# Binding the strands and tail of a single-stranded DNA-binding protein

An exposed β-strand presents backbone groups that need hydrogen bonds right beside side chains that prefer to be buried. The single-stranded DNA-binding protein of an Omnitrophica bacterium posed this problem for an 84-residue minibinder, together with an acidic tail bearing aromatic residues.

Target: MSIEINSIVIGGNLTRDVVVKDIGSGRSVATFTVASNRTYIMNGEKKQEVAFIDVDVWGPMGQNCAKYLHKGSPVVVVGRIKQDTWQAQDGSKRSKLKVLASNVQFLSAGSSGQQGSSTPETDVDSTDFSWEE

Starting binder: SVYVFDLASGGFEGYEKRLLPNVVREALRQALLNKATKVYIKADRAFLRNIGFSDKEIEKFYKALREIAKEFKKKGLRVFILRN

In silico complex, binder last:
């Protein structure tokens, strides 16, 4: 009996712009790499560890990633680990783990890029919404 | 800085409902790493119903979000939840 659980949530910043490959028949895949940071304490000192995670995003969500994300963009990726395996020209078996995304959550800047006196934060607060801290 | 995090934009149709709070936690962690002082989370009831939450599951989800917000408030992040 096998357990069929393969779910991952990772957050980080893109290391470069999104690359989109059109693979025909109206299908496309967007690829990018997330630098995911972890901070921890060791011997009273803050330490930092980084992981570079390759992500594939298929279909319209991938096209949205290419449209809205760029080098440095913060993102949360939800998906599953997949393993690609192939044989190199020297005969050795190679493999690579990457995330096949099912969801990509963008973090949008609030009022920090806006011009004039009105801001997106003010507009959001002034309509049919209720906020709870 | 300030971030807006709209749960509807993440494409969570069919996503495991029990895991959605973990997505929010990771988003807030990323906001902190990007030096945010405030985050607005849009988690409208209509959206949650559309992706299959019952009314009881919605209230449980909001309770979980409030607990996560308290966790991050201790780290200096003010979290505001939009529920309409």
């Amino acid at each position: 009996m096998s357990i069929e659980i393969n779910s991952i949530v990772i957050g980080g910043n893109l290391t470069r712009d999104v690359v989109v490959k059109d693979i025909g028949s109206g299908r496309s895949v967007a690829t990018f790499t997330v630098a995911s940071n972890r901070t921890y304490i060791m011997n009273g000192e803050k330490k930092q560890e980084v992981a570079f995670i390759d992500v594939d995003v298929w279909g319209p969500m991938g096209q949205n990633c290419a449209k809205y994300l760029h080098k440095g963009s913060p993102v949360v990726v939800v998906g599953r680990i997949k393993q690609d395996t192939w044989q190199a020209q020297d005969g050795s078996k190679r493999s690579k783990l990457k995330v096949l995304a099912s969801n990509v959550q963008f973090l949008s800047a609030g009022s920090s890029g806006q011009q004039g006196s009105s801001t997106p934060e003010t507009d959001v607060d002034s309509t049919d919404f209720s906020w709870e801290e | 800085s300030v971030y807006v995090f709209d749960l509807a934009s993440g494409g969570f149709e069919g996503y495991e409902k029990r895991l959605l709070p973990n997505v929010v936690r990771e988003a807030l962690r990323q906001a902190l790493l990007n030096k945010a002082t405030k985050v607005y989370i849009k988690a409208d009831r209509a959206f949650l119903r559309n992706i299959g939450f019952s009314d009881k599951e919605i209230e449980k989800f909001y309770k979980a979000l409030r607990e996560i917000a308290k966790e991050f408030k201790k780290k200096g992040l003010r979290v505001f939840i939009l529920r309409n």

Nothing was measured in a laboratory: both structures and outcomes came from computational prediction. Each variant carried swaps in the binder and was compared with its parent, the best design up to that point.

## The first helix and the third strand

When A31E/F80Y was applied, binding was predicted to weaken. Binder Ala31 had grazed target Leu107, while binder Phe80 had rested on the tail's Trp131 and Glu133. Glutamate may have been too large or polar beside the leucine, but the variant could not be placed reliably.

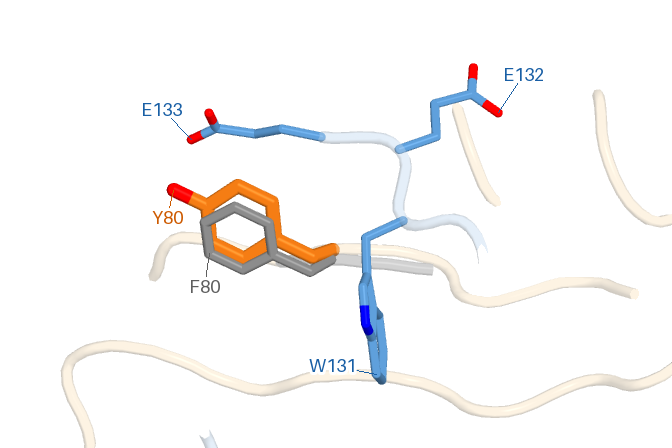
F80Y, laid onto the parent's pose near target Trp131, Glu132 and Glu133, with the old side chain gray, the new one orange and target residues blue. Here and below, any dashes link polar atoms that lie close in one sampled model; the description keeps to bonds found in a majority of the models.

The A31G/I81L variant's computed affinity also seemed lower than the parent's, again without a dependable pose. Glycine tends to destabilize helices, and binder Ile81 had made a backbone hydrogen bond with target Glu132, so either swap could have been responsible.

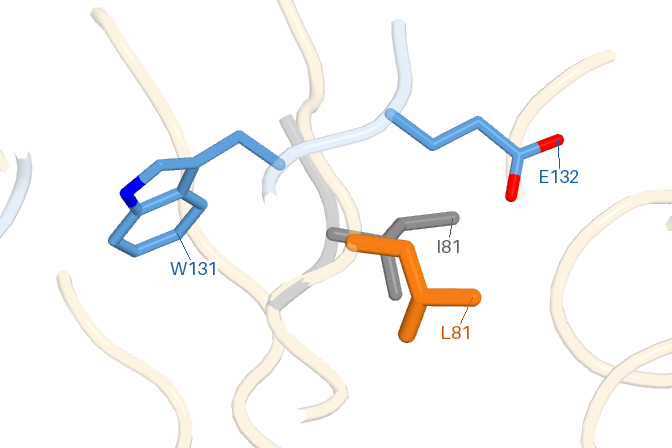
I81L, laid onto the parent's pose near target Trp131 and Glu132.

N34L/F80K could be regarded as neutral for predicted binding, and the parent was retained. Binder residue 34 traded a hydrogen bond to target Asn13 for packing on target Pro74. The new Lys80 still lay against target Trp131, suggesting that a long aliphatic stem could stand in for a ring.

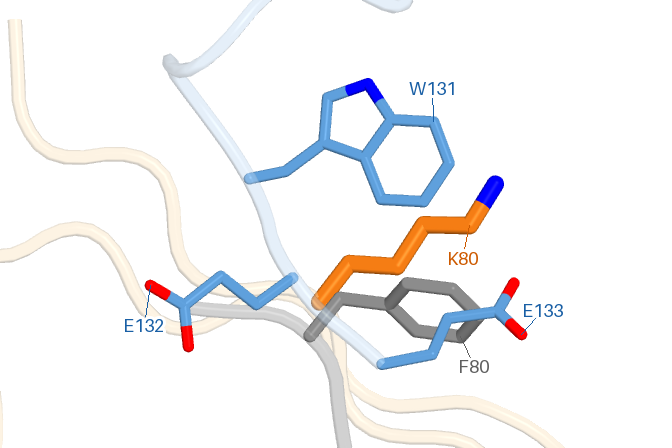
F80K beside target Trp131, Glu132 and Glu133.

## The amino-terminal segment and the helix face

Variant Y3D/A31G, assessed against the target, showed a loss in predicted affinity and no trustworthy pose. Binder Tyr3 had covered target Leu107, Ser108 and Ala109, a largely nonpolar patch probably ill suited to a short, charged aspartate. The accompanying glycine, however, prevented a clear attribution.

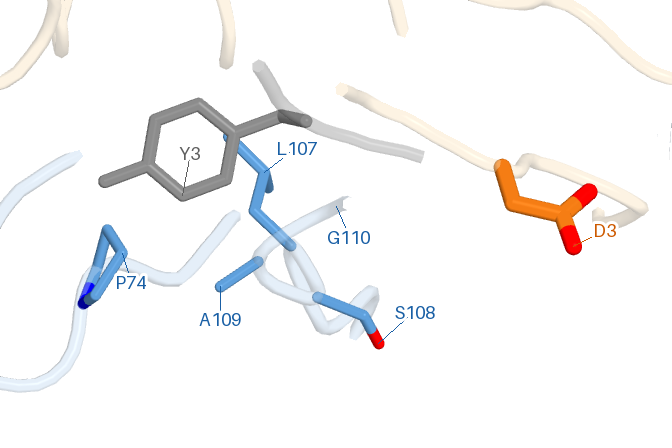
Y3D, laid onto the parent's pose near target Pro74 and Leu107 through Gly110.

With V2P/L33F in the binder, modelled affinity rose sharply, and this variant became the parent. Binder Pro2 kept valine's backbone hydrogen bond and packing with target Gly110. On the first helix, Phe33 lay against target Asn37, which leucine had scarcely reached. The broader ring plausibly helped, although the binder also gained contacts with target residues Gln105 through Leu107.

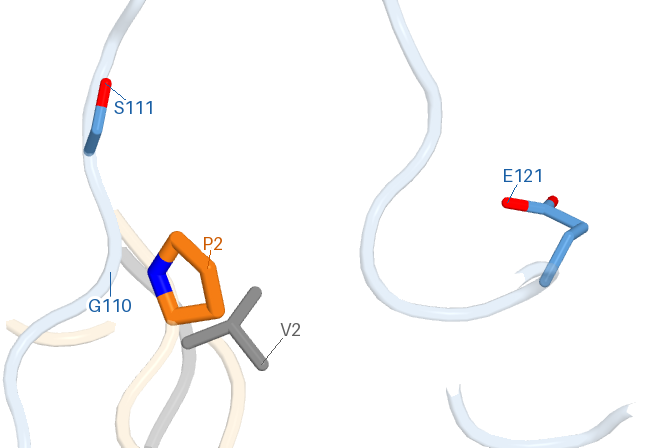
V2P beside target Gly110, Ser111 and Glu121.

## The loop before the first helix

For Y15E/K63R, the computed verdict was a loss. In the parent, binder Tyr15 had packed on target Asn103 and hydrogen-bonded to target Gln105, whereas glutamate found no lasting partner. Binder position 63 had no stable contact before or after, which made the missing tyrosine the likelier cause.

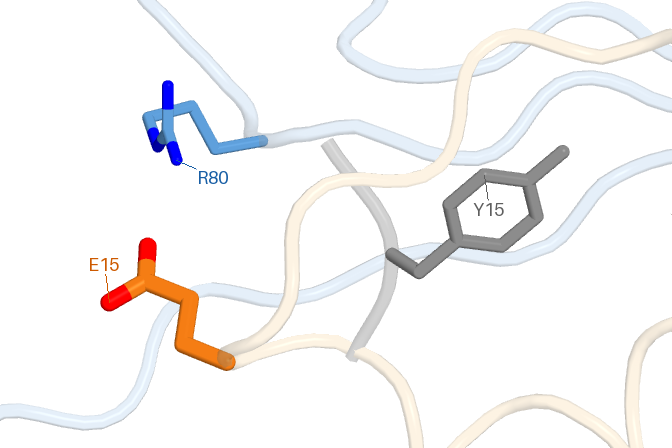
Y15E, with the parent laid onto the new pose and target Arg80 drawn.

When S9K/Q30V was introduced, predicted binding strengthened greatly, and both swaps were carried forward. Binder Gln30 had hydrogen-bonded to the backbone of target Gly11 and Gly12. Valine kept the packing on those glycines and added target Pro74 and Leu107, while binder Arg29 gained a bond to the Gly11 backbone. Binder Lys9 gave up serine's hydrogen bonds to target Gln105 and Phe106, so the nonpolar fit of Val30 was the more plausible source of the gain.

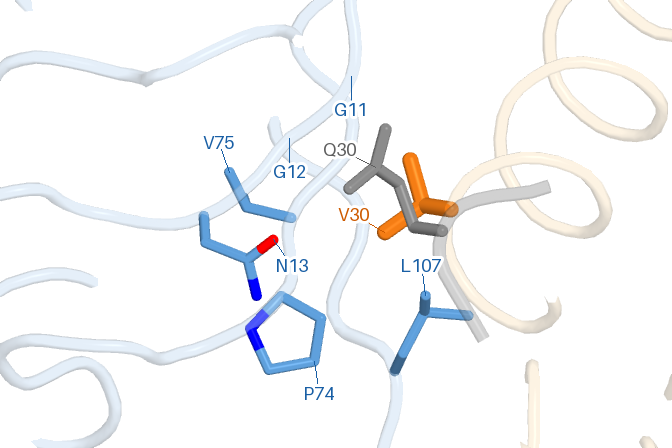
Q30V among target Gly11, Gly12, Asn13, Pro74, Val75 and Leu107.

## Charged residues and their neighbors

The F5Y/E26N variant appeared to have far lower computed affinity than its parent, and its placement was uncertain. Binder Glu26 had packed on target Val9, Ile10, Gly11 and Val76, hydrogen-bonded to the Gly11 backbone and formed a salt bridge with target Arg38. Asparagine lacked both its reach and its charge. The hydroxyl added to binder Phe5, which had rested on target Gln105 and Leu107, may also have interfered.

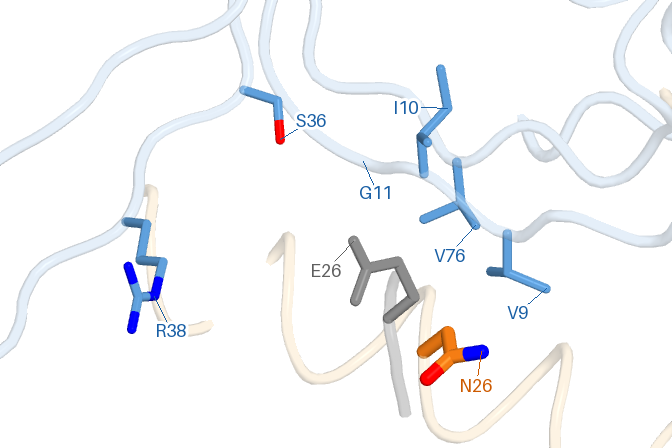
E26N with target Val9, Ile10, Gly11, Ser36, Arg38 and Val76.

Y15F/R78H amounted to a downgrade in predicted binding. By now binder residue 15 only brushed target Ser102, with either ring. Histidine, shorter than arginine and mostly uncharged, lost binder Arg78's salt bridge to target Glu133. The pose shifted and other tail contacts disappeared, consistent with that bridge helping to hold the tail.

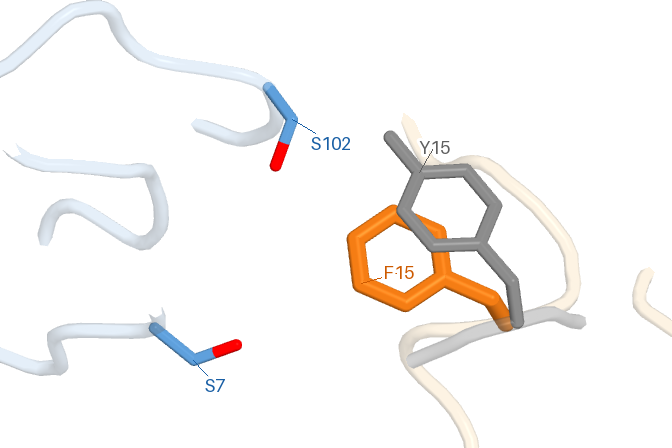
Y15F near target Ser7 and Ser102.

Variant R29W/I81V showed a large loss in modelled affinity. Despite lying near the like charge of target Arg38, binder Arg29 had hydrogen-bonded to the backbone of target Gly11 and Asn37. Tryptophan replaced neither bond. Binder Val81 packed on target Trp131 but lacked the backbone bond to Glu132, so two separate regions lost hydrogen bonds at once.

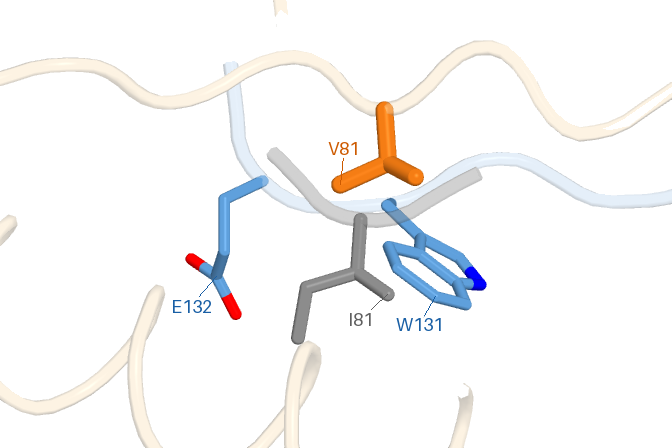
I81V beside target Trp131 and Glu132.

## The chain ends and the helix

With P2M/R83S in place, predicted affinity held steady, and the parent stayed. Binder Met2 reproduced proline's contacts with target Gly110, as suits an interaction made through the backbone. Binder Ser83 only grazed target Ser130, giving up arginine's backbone bond there and its packing along the tail. Neither original side chain appeared essential.

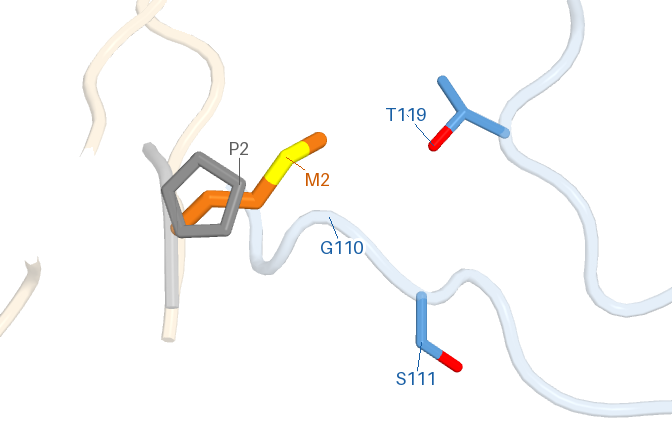
P2M near target Gly110, Ser111 and Thr119.

The computed verdict on E26K/L82S was a heavy loss. Binder Lys26 still touched target Val9 and Val76, but the charge reversal removed the bridge to target Arg38. The bonds from binder residues 26 and 29 to the target backbone vanished too, suggesting a connected network. Meanwhile, binder Ser82 kept only target Trp131 of the two rings that leucine had contacted, losing Phe129.

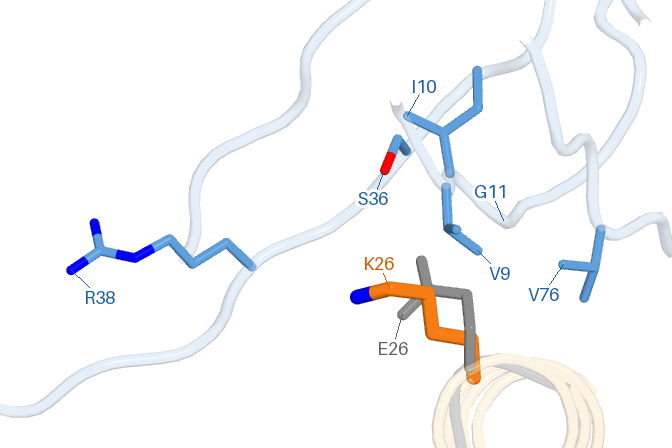
E26K with target Val9, Ile10, Gly11, Ser36, Arg38 and Val76.

When F33K/R83K was applied, binding was predicted to weaken severely. The pose moved, binder Lys33 hardly reached target Asn37, and binder Lys83 left the tail. Because serine had been tolerated at position 83, the loss more likely reflected removal of the Phe33 ring.

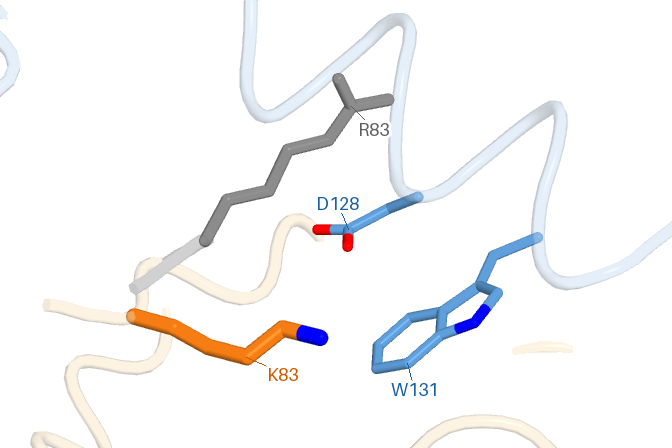
R83K, with the parent laid onto the new pose near target Asp128 and Trp131.

The E16L/L19I variant's expected affinity seemed far below the parent's. Leucine could not supply binder Glu16's hydrogen bond to target Ser102, and β-branched isoleucine may have fitted poorly where binder Leu19 met target Val9. No reliable pose emerged to test either explanation.

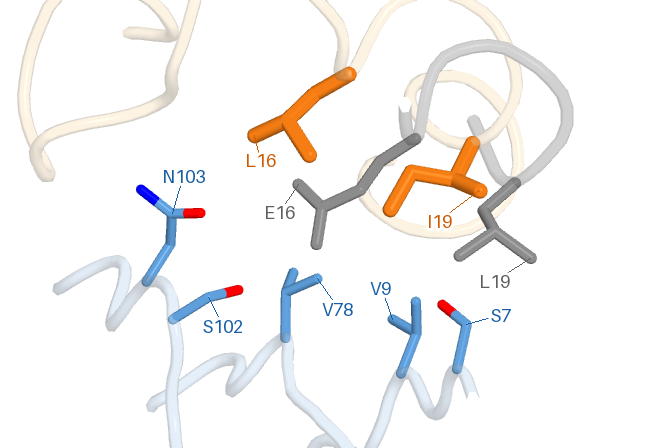
E16L/L19I near target Ser7, Val9, Val78, Ser102 and Asn103.

## The second strand and the tail

Y40V/F80H counted as a downgrade for modelled binding. Binder Tyr40 had packed on target Val124 and Trp131, and the smaller valine held neither. As the pose shifted, binder residue 80 moved from target Trp131 and Glu133 to Phe129, and the bridge to Glu133 broke. Thinner packing around the tryptophan may have loosened the tail.

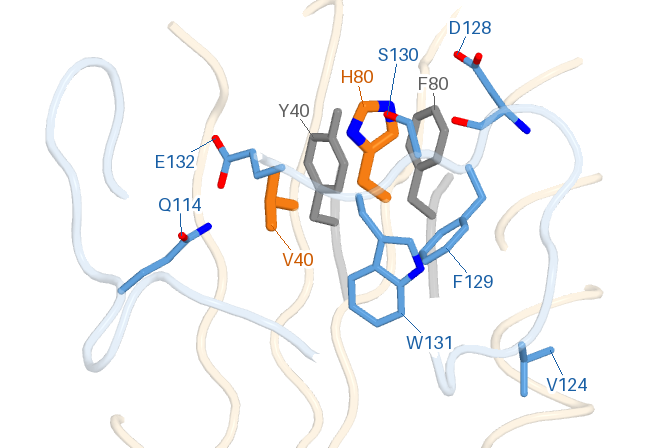
Y40V/F80H with target Gln114, Val124 and Asp128 through Glu132.

Variant G10Q/Y40F showed a loss in predicted affinity. Binder Gly10 had made a backbone hydrogen bond with target Val104, which glutamine replaced with glancing contacts, perhaps because the loop needed glycine's flexibility. Binder Phe40 also lost its hold on the tail, hinting that a ring alone was insufficient.

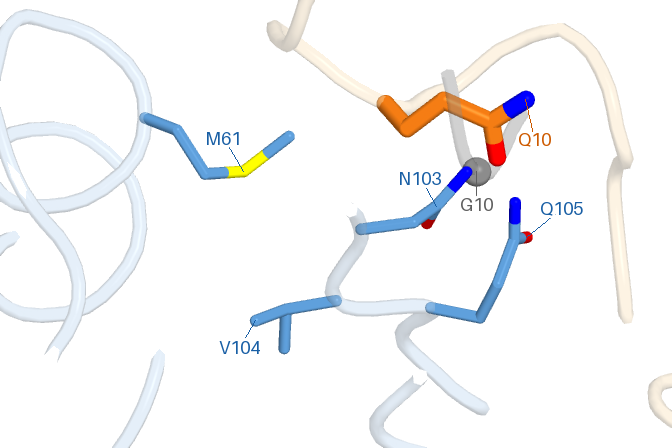
G10Q near target Met61, Asn103, Val104 and Gln105.

## What the target asks of a binder

The best design carried V2P/S9K/Q30V/L33F. It had a confidently modelled interface and was predicted to bind far better than the starting binder.

Final binder: SPYVFDLAKGGFEGYEKRLLPNVVREALRVALFNKATKVYIKADRAFLRNIGFSDKEIEKFYKALREIAKEFKKKGLRVFILRN

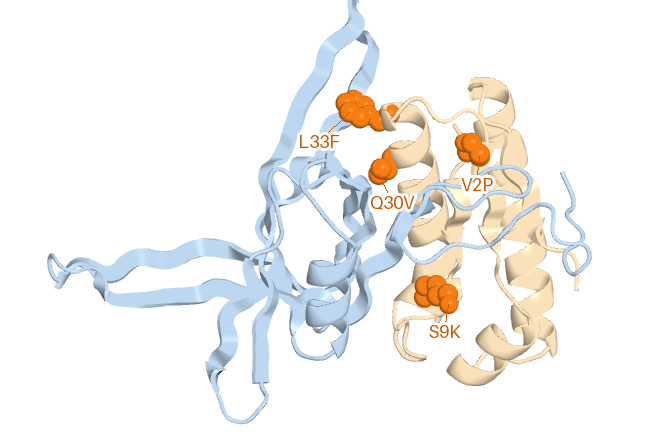
The final complex, with the target pale blue, the binder pale orange and side chains that differ from the start as orange spheres.

Since swaps came in pairs, preferences at single positions remained inferences. On the binder's first helix, the predictions favored an acid at 26 facing target Arg38, arginine at 29 to bond with the target backbone, a compact nonpolar residue at 30 over the target's glycines, and an aromatic ring at 33 against target Asn37. They also favored keeping binder Glu16, Leu19 and Ala31.

Along the target strand from Val104 to Ser108, the predictions favored backbone pairing, supported by binder Tyr3, Phe5 and Gly10. At the tail, they favored binder Tyr40 and Leu82 around the aromatic residues, Ile81 paired with the backbone, and Arg78 opposite target Glu133. Binder positions 2, 34, 80 and 83 each tolerated at least one substitute. The changes to avoid were those accompanying the largest predicted losses, notably removing or reversing the charge at 26, placing tryptophan at 29 and giving up the ring at 33.